# Reading an Antibody Interface on Ribosomal Protein bS6

The target is bS6, a bacterial protein of the small ribosomal subunit. The binder is an antibody Fv, made of one heavy-chain and one light-chain variable domain. The structures and the effects of the edits are all computed, judged from modelled interfaces, and nothing here has been tested in the laboratory.

Target sequence: MKRYETLFIVQSELSSDDITAIIDRYSKIISDMKGTVLKVERWGKRKLAYLIRKQSRGFYILMDYAGNREIVAEVERILKFDDKVLKYMSVKLADSITAEEIERELAGQKAEAEAPAEPPATIKPASAAAAAPAPEATTEG

Starting binder, heavy chain then light chain: VH: EVQLVESGGGLVKPGGSLKLSCAASGFTFSYFRMSWVRQSPEKRLEWVATINFDGSTTYYPDSVKGRFTISRDNAKNTLYLQMSSLRSDDTAIYYCTRLRGSSPEFAYWGQGTILTVSS VL: DIVVTQSPKFMSTSAGDRVSITCKARQDVKYLLNWYQQKPGQSPKLLIYRIMLLYTGVPDRFTGSGSGTDFTLTISSVQSEDVADYFCQQSYSYPLTFGAGTKLELK

Folding the sequences together gives this model.
């Protein structure tokens, strides 16, 4: 098992329910293939550094998971053909993660959430600088 | 409240050895990956070691690989850095850091302990 | 090793000014670029992670932007407590590497 993240950008006009459905779909793909979703982060609506399919904004979603190359390939295959997805990229964070390490990662995230609250990620329109990253198609798997 | 307290720094001659300690409190130590980061007299920051939850996996840059060993004792909530074959360019403030959980971002830092390697 | 280069090395500004610090990576580091603040006599503190996400307790006058190899930290209205050294750091590839730092002072 290896540790991955997949960042993907979806159409910014999608409803909250649509975004939850997208997250649930990709989380289920990972779990059905015996991977484990460690964390899902909603970075929110952000201005893109350049137009993608004539859109200047997108909603950013990060999925942190344990899996293998086949899981990453399947997630990316489905993202590639999902018409609500503007862009995606994947990064390998670790070459090895054990079942014990996965359990401790989940426990660590629970303990962090129960400590004095970390504010949700703050999202602001870019005023002068380049917009948030537009992820490339993955080169890892 | 998360606290990281380093100790064990001092003056050492080149070729010498020293072991640093970091006492952790205010969190469940065994749930977090830990690192050492050093800062030179010129204020340059350098990552020097990372250890996973149970100590089974460690990472080092080439500058210290083979000379430094990171370890942890989860029963004592303590992180260690064993240093050997010390050089003058190892002179720095050594910080104990806790990673942010899922990625190698240094979220919590101790006050540091000073190592001086001098003849 | 992925070298990250900061500019400027030193900046002197007035309170209320908008300032920007740049960080350039020699290779694509994706979104894995972080910023740290170190006030005089203190340890470094995480300021921004994943290019743009503010860490706990960081005021919203700090913003991060950029992509791939080029990144910017912006302070929209500098205050006296912002006098510090600022460091970028990539976490895409081992060894983890820091920029050389930018010293911010007030006139």

Residues are numbered sequentially along each chain, not by an antibody scheme. A residue named without a chain belongs to the target.

The site has two parts. One is a β-sheet face where greasy residues (Leu7, Trp43, Leu62, Met89, Val91) sit among charged ones (Arg3, Glu5, Glu41). The other is a helix rich in acids (Glu101, Glu105, Glu112), with Arg104 and the small residues Ala107 and Gly108 between them. In the starting model the light chain covers mostly the sheet. The heavy chain lies along the helix, and its third loop reaches back to the sheet. Each step below makes its edits on the best design so far, called the template. At each step, try to guess the result before reading on.

Step 1. The edits are heavy-chain F53Y and S102G. Heavy-chain Phe53, in the second loop, packs on Glu101 and Arg104. Heavy-chain Ser102, in the third loop, only grazes Arg3, Asp64 and Leu93. With F53Y and S102G in place, binding to the target is predicted to be stronger than for the template. Tyr53 keeps the packing and adds a hydrogen bond to Glu105, while Gly102 still makes only light contact. Heavy-chain Ser30 also gains a hydrogen bond to Arg104. A likely reason is that tyrosine offers an acidic helix a polar group that phenylalanine lacks, though the two edits are not separated. Both enter the template.

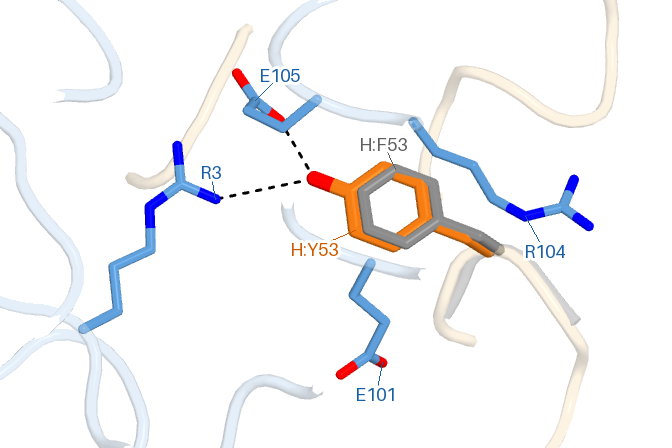
Close-up of heavy-chain F53Y near Arg3, Glu101, Arg104 and Glu105, with the old side chain gray, the new one orange and the target's residues blue. Dashes in these pictures mark polar contacts in a single prediction; only those that persist from model to model count as bonds in the text.

Step 2. The edits are heavy-chain Y53F and G102S, with light-chain M52L. The first two undo step 1. Light-chain Met52, in the second loop, packs on Arg46. The Y53F, G102S and M52L variant is predicted to bind the target less avidly than the template. Phe53 still packs on the helix but has no hydrogen bond to Glu105, and the one from heavy-chain Ser30 to Arg104 goes too. Leu52 packs on Arg46 much as methionine did. The lost polar contacts are a plausible cause. The template stays as it was.

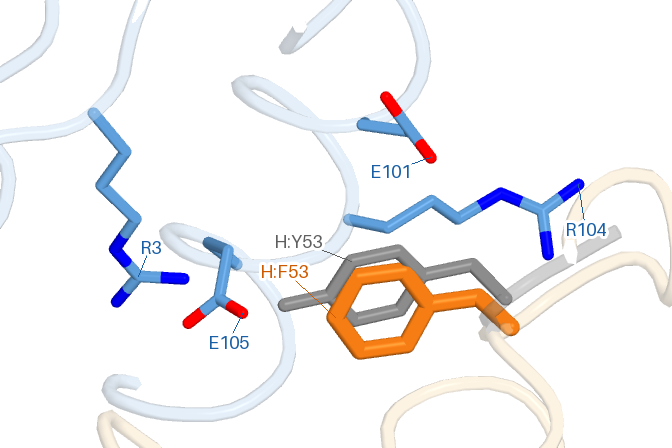
Close-up of heavy-chain Y53F, with Arg3, Glu101, Arg104 and Glu105 of the target.

Step 3. The edits are heavy-chain F32Y and Y108L, with light-chain L53F. Heavy-chain Phe32 lightly touches Gly108 and Glu112, heavy-chain Tyr108 has no steady contact, and light-chain Leu53 packs on Trp43. In the F32Y, Y108L and L53F variant, the predicted bond with the target is much weaker than in the template. Yet Tyr32 gains a hydrogen bond to Glu112, and light-chain Phe53 spreads over Trp43, Arg46 and Tyr60. Against that, the pose shifts and heavy-chain Arg98 loses its salt bridge with Glu112, which may be the larger effect. The template is unchanged.

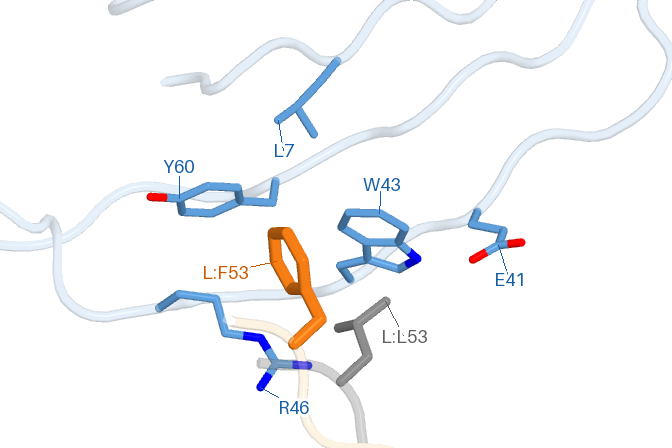
Close-up of light-chain L53F, with Leu7, Glu41, Trp43, Arg46 and Tyr60 of the target.

Step 4. The edits are heavy-chain G102R and light-chain L53Y. Gly102 lightly touches Arg3, Asp64, Leu93 and Glu105, and Leu53 packs on Trp43. G102R with L53Y — predicted call: much worse. The model does not settle on a dependable arrangement, so no new contacts can be read. One possible reason is size, since a long arginine replaces a residue with no side chain, but light-chain Tyr53 could equally be involved. Neither edit is kept.

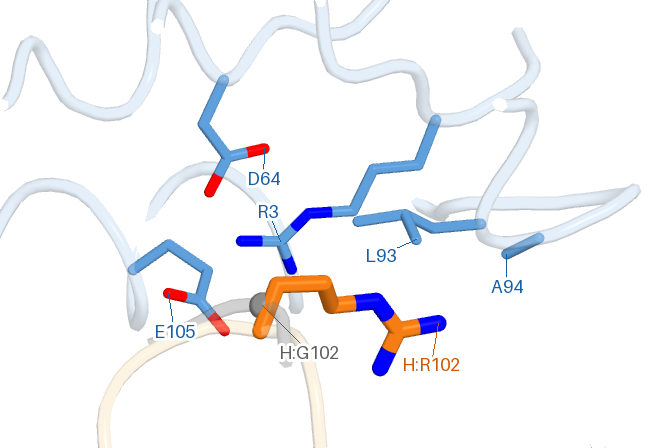
Close-up of heavy-chain G102R, with Arg3, Asp64, Leu93, Ala94 and Glu105 of the target.

Step 5. The edits are heavy-chain Y53K and G101W. Tyr53 packs on Glu101 and Arg104 and hydrogen-bonds to Glu105, while Gly101 lightly touches Arg3 and Glu105. With Y53K and G101W in place, binding to the target is predicted to be much weaker than for the template. Lys53 forms a salt bridge with Glu101, and Trp101 both packs on and hydrogen-bonds to Glu105, but the whole pose is different. Lys53 also lies near Arg104, and repulsion between the two positive charges may contribute. The template stands.

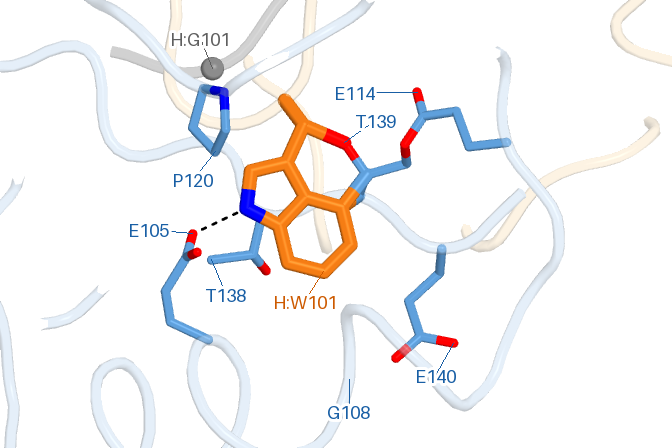
Close-up of heavy-chain G101W, with Glu105, Gly108, Glu114 and Pro120 among the target residues drawn.

Step 6. The edits are heavy-chain S30G and R100N, with light-chain Y31F. Ser30 hydrogen-bonds to Arg104 through both its backbone and its side chain. Heavy-chain Arg100 pairs with Glu41, though Lys39 is close by. Light-chain Tyr31 hydrogen-bonds to Glu5 and packs on Leu7, Trp43, Leu62, Met89 and Val91. The S30G, R100N and Y31F variant is predicted to bind the target less avidly than the template. Gly30 keeps the backbone bond, and Phe31 keeps most of the packing but not the hydrogen bond. Asn100 has no steady contact, so the lost charge pairing with Glu41 is a reasonable suspect. None of the three is carried forward.

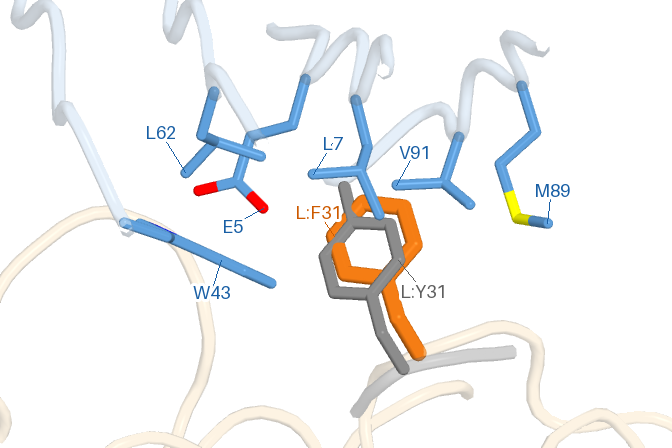
Close-up of light-chain Y31F, with Glu5, Leu7, Trp43, Leu62, Met89 and Val91 of the target.

Step 7. The edits are heavy-chain S30G, S103R and F106L. Ser30 has the two bonds to Arg104 just described, Ser103 lightly touches Leu93, and Phe106 has no steady contact. In the S30G, S103R and F106L variant, the predicted bond with the target is stronger than in the template. Arg103 forms a salt bridge with Glu41, despite having Arg3 and Lys39 nearby, and the backbone of heavy-chain Gly102 now hydrogen-bonds to Glu105. Heavy-chain Arg98 loses its pairing with Glu112 in this pose. The new charge pairing probably helps, but the edits came together. All three join the template.

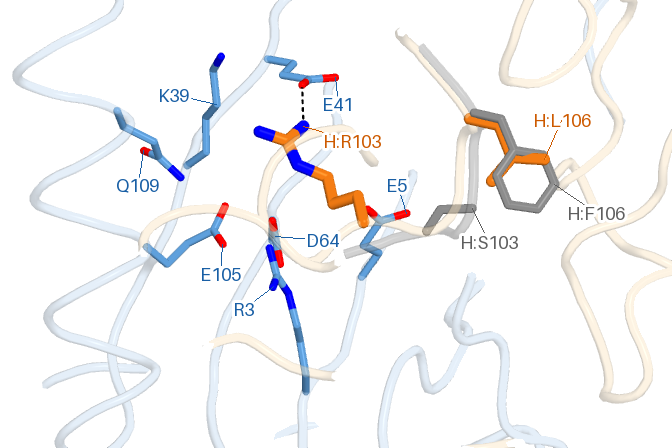
Close-up of heavy-chain S103R and F106L, with Arg3, Glu5, Lys39, Glu41, Asp64, Glu105 and Gln109 of the target.

Step 8. The edits are heavy-chain R33F, with light-chain Y31F and Y55F. In the current template, neither heavy-chain Arg33 nor light-chain Tyr55 holds a steady contact. Light-chain Tyr31 hydrogen-bonds to Glu5 and packs on Leu7, Leu62, Met89 and Val91. R33F with Y31F and Y55F — predicted call: better. Light-chain Phe31 gives up the hydrogen bond but keeps its packing, now also against Glu5. Heavy-chain Phe33 and light-chain Phe55 still make no steady contact. A less polar ring may suit the greasy sheet, but the pose also changes, so no single edit earns the credit. All three are carried forward.

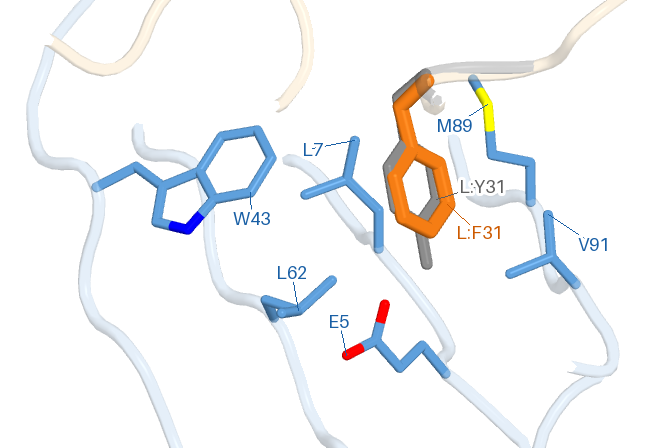
Close-up of light-chain Y31F, with Glu5, Leu7, Trp43, Leu62, Met89 and Val91 of the target.

Step 9. The edits are heavy-chain Y31N and L106F. Heavy-chain Tyr31 packs on Ala107 and Gly108, and Leu106 has no steady contact. With Y31N and L106F in place, binding to the target is predicted to be weaker than for the template. Asn31 packs on Arg104 instead, heavy-chain Arg103 swaps Glu41 for Glu5, and heavy-chain Pro104 loses Leu93. Asparagine is smaller and more polar than tyrosine, so it probably covers the small helix residues less well. The template does not change.

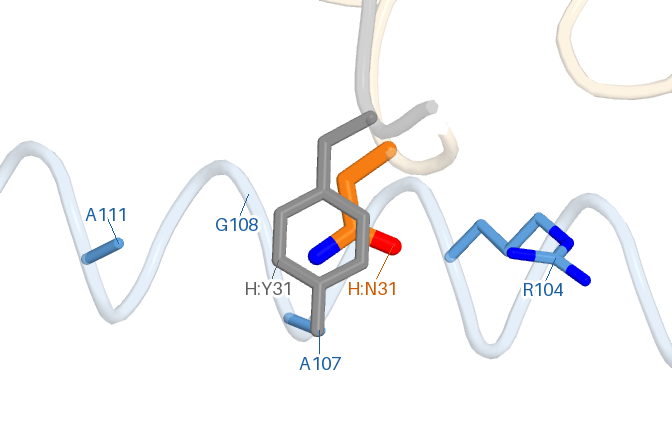
Close-up of heavy-chain Y31N, with Arg104, Ala107, Gly108 and Ala111 of the target.

Step 10. The edits are heavy-chain P104N and A107L, with light-chain K30Y. Pro104 packs on Leu93, heavy-chain Ala107 has no steady contact, and light-chain Lys30 packs on Val91. The P104N, A107L and K30Y variant is predicted to bind the target less avidly than the template. Light-chain Tyr30 reaches Met89 as well as Val91, but Asn104 makes no steady contact, and light-chain Leu32 comes off Val91. Replacing a nonpolar residue with a polar one beside Leu93 may be costly. The template is retained.

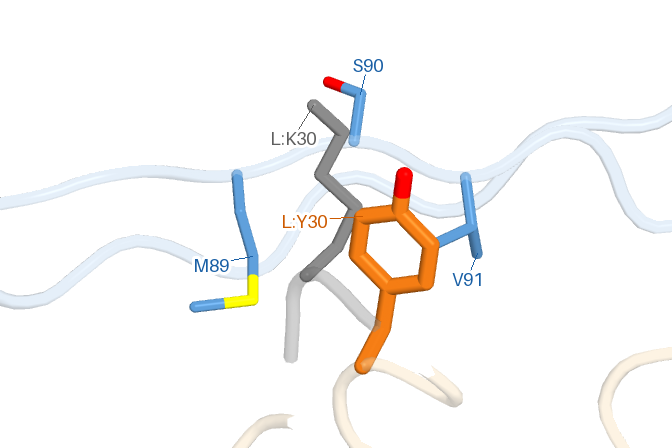
Close-up of light-chain K30Y, with Met89, Ser90 and Val91 of the target.

Step 11. The edits are heavy-chain L99M and G102R, with light-chain Y94D. Gly102 hydrogen-bonds to Glu105 through its backbone, while heavy-chain Leu99 and light-chain Tyr94 have no steady contact. In the L99M, G102R and Y94D variant, the predicted bond with the target is much weaker than in the template. Arg102 packs on Ala94, the backbone bond is gone, and the pose is different. As in step 4, arginine's bulk may be hard to fit here. The edits are dropped.

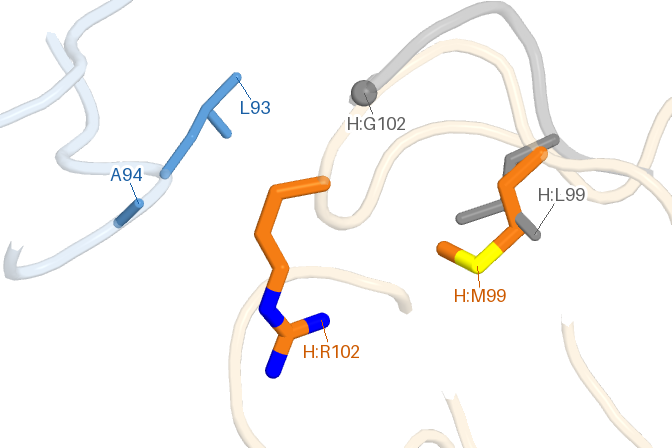
Close-up of heavy-chain G102R and L99M, with Leu93 and Ala94 of the target.

Step 12. The edits are heavy-chain R98H and light-chain Y94R. Heavy-chain Arg98 forms a salt bridge with Glu112, and light-chain Tyr94 has no steady contact. R98H with Y94R — predicted call: worse. Neither new residue makes a steady contact, and the pose is different. Histidine is less reliably charged than arginine, which may explain the lost pairing with Glu112. The template remains.

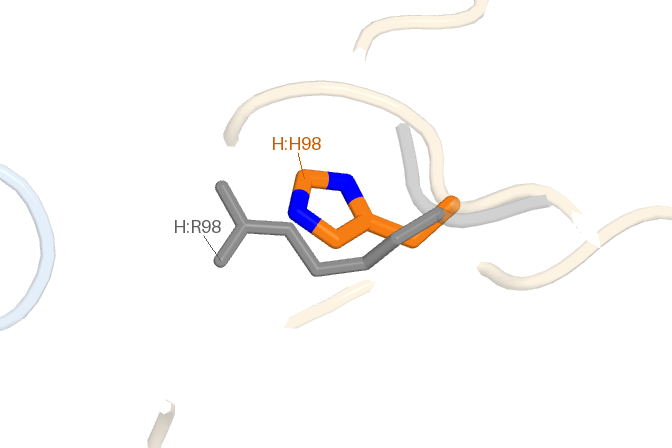
Close-up of heavy-chain R98H, where no target residue is close enough to be drawn.

Step 13. The edits are heavy-chain R103S, P104H and L106F. Arg103 pairs with Glu41 and Glu105, Pro104 packs on Leu93, and Leu106 has no steady contact. With R103S, P104H and L106F in place, binding to the target is predicted to be much weaker than for the template. Ser103 only grazes Arg3, His104 only grazes Leu93, and Phe106 still has no steady contact. Losing a positive charge that faces two acids is a likely contributor. Nothing is carried forward.

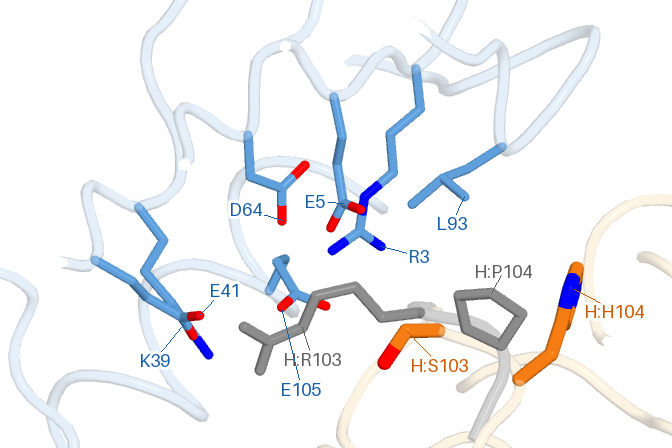
Close-up of heavy-chain R103S and P104H, with Arg3, Glu5, Lys39, Glu41, Asp64, Leu93 and Glu105 of the target.

Step 14. The edits are heavy-chain Y31Q and A107V. Tyr31 packs on the target's Ala107 and Gly108, while the heavy chain's own Ala107 has no steady contact. The Y31Q and A107V variant is predicted to bind the target less avidly than the template. Gln31 only brushes Gly108, and Val107 touches nothing steadily. Heavy-chain Arg98 loses Glu112, and Arg103 trades Glu105 for Asp64. Glutamine has no aromatic ring to lay on the helix, which may matter. The template holds.

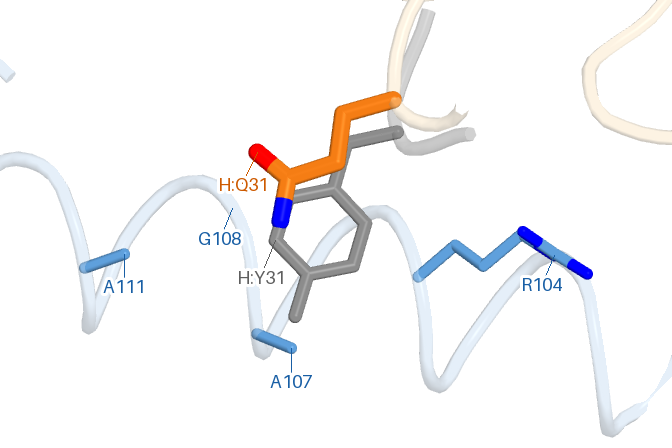
Close-up of heavy-chain Y31Q, with Arg104, Ala107, Gly108 and Ala111 of the target.

Step 15. The edits are heavy-chain Y59H and A107Y, with light-chain F55G. None of the three old residues has a steady contact. In the Y59H, A107Y and F55G variant, the predicted bond with the target is about as strong as in the template. The new residues make no steady contact either, which fits the small effect. The template is kept.

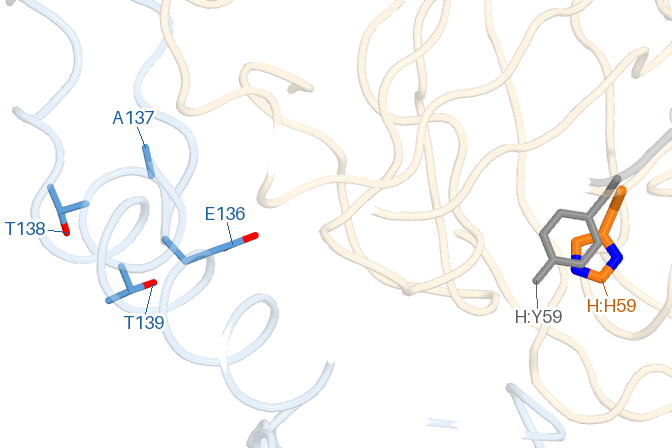
Close-up of heavy-chain Y59H, with Glu136, Ala137, Thr138 and Thr139 of the target.

The best design is therefore the template from step 8, predicted to bind much more strongly than the starting binder. It carries heavy-chain S30G, R33F, F53Y, S102G, S103R and F106L, with light-chain Y31F and Y55F.

Final binder, heavy chain then light chain: VH: EVQLVESGGGLVKPGGSLKLSCAASGFTFGYFFMSWVRQSPEKRLEWVATINYDGSTTYYPDSVKGRFTISRDNAKNTLYLQMSSLRSDDTAIYYCTRLRGGRPELAYWGQGTILTVSS VL: DIVVTQSPKFMSTSAGDRVSITCKARQDVKFLLNWYQQKPGQSPKLLIYRIMLLFTGVPDRFTGSGSGTDFTLTISSVQSEDVADYFCQQSYSYPLTFGAGTKLELK

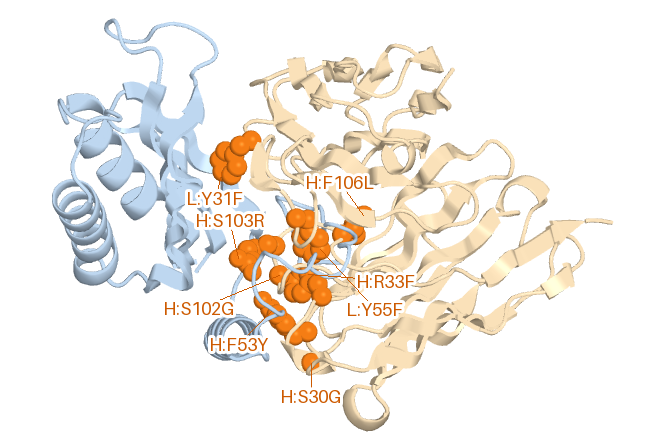
The whole final complex, with the target in pale blue, the binder in pale orange, and the side chains that differ from the start as orange spheres.

What does this target want from a binder? On the helix, the predictions favor tyrosine at heavy-chain 53, where phenylalanine and lysine both came with weaker binding, and tyrosine at heavy-chain 31, where asparagine and glutamine did. They favor arginine at heavy-chain 98, 100 and 103, facing Glu112, Glu41 and Glu105. At heavy-chain 102 they favor glycine: arginine appeared in two much weaker variants, and serine in a weaker one. Proline suits heavy-chain 104, against Leu93, better than asparagine or histidine seemed to.

On the sheet, the predictions favor an aromatic residue at light-chain 31, with phenylalanine in the best design, and leucine at light-chain 53, beside Trp43. Extra contacts alone are a poor guide, because larger rings at light-chain 53 and 30 came with weaker predicted binding. Avoid bulk at heavy-chain 102, and avoid removing positive charges that face the acids. Almost every edit was made in company, so these are preferences of the model for whole sets of changes, not proven effects of single residues.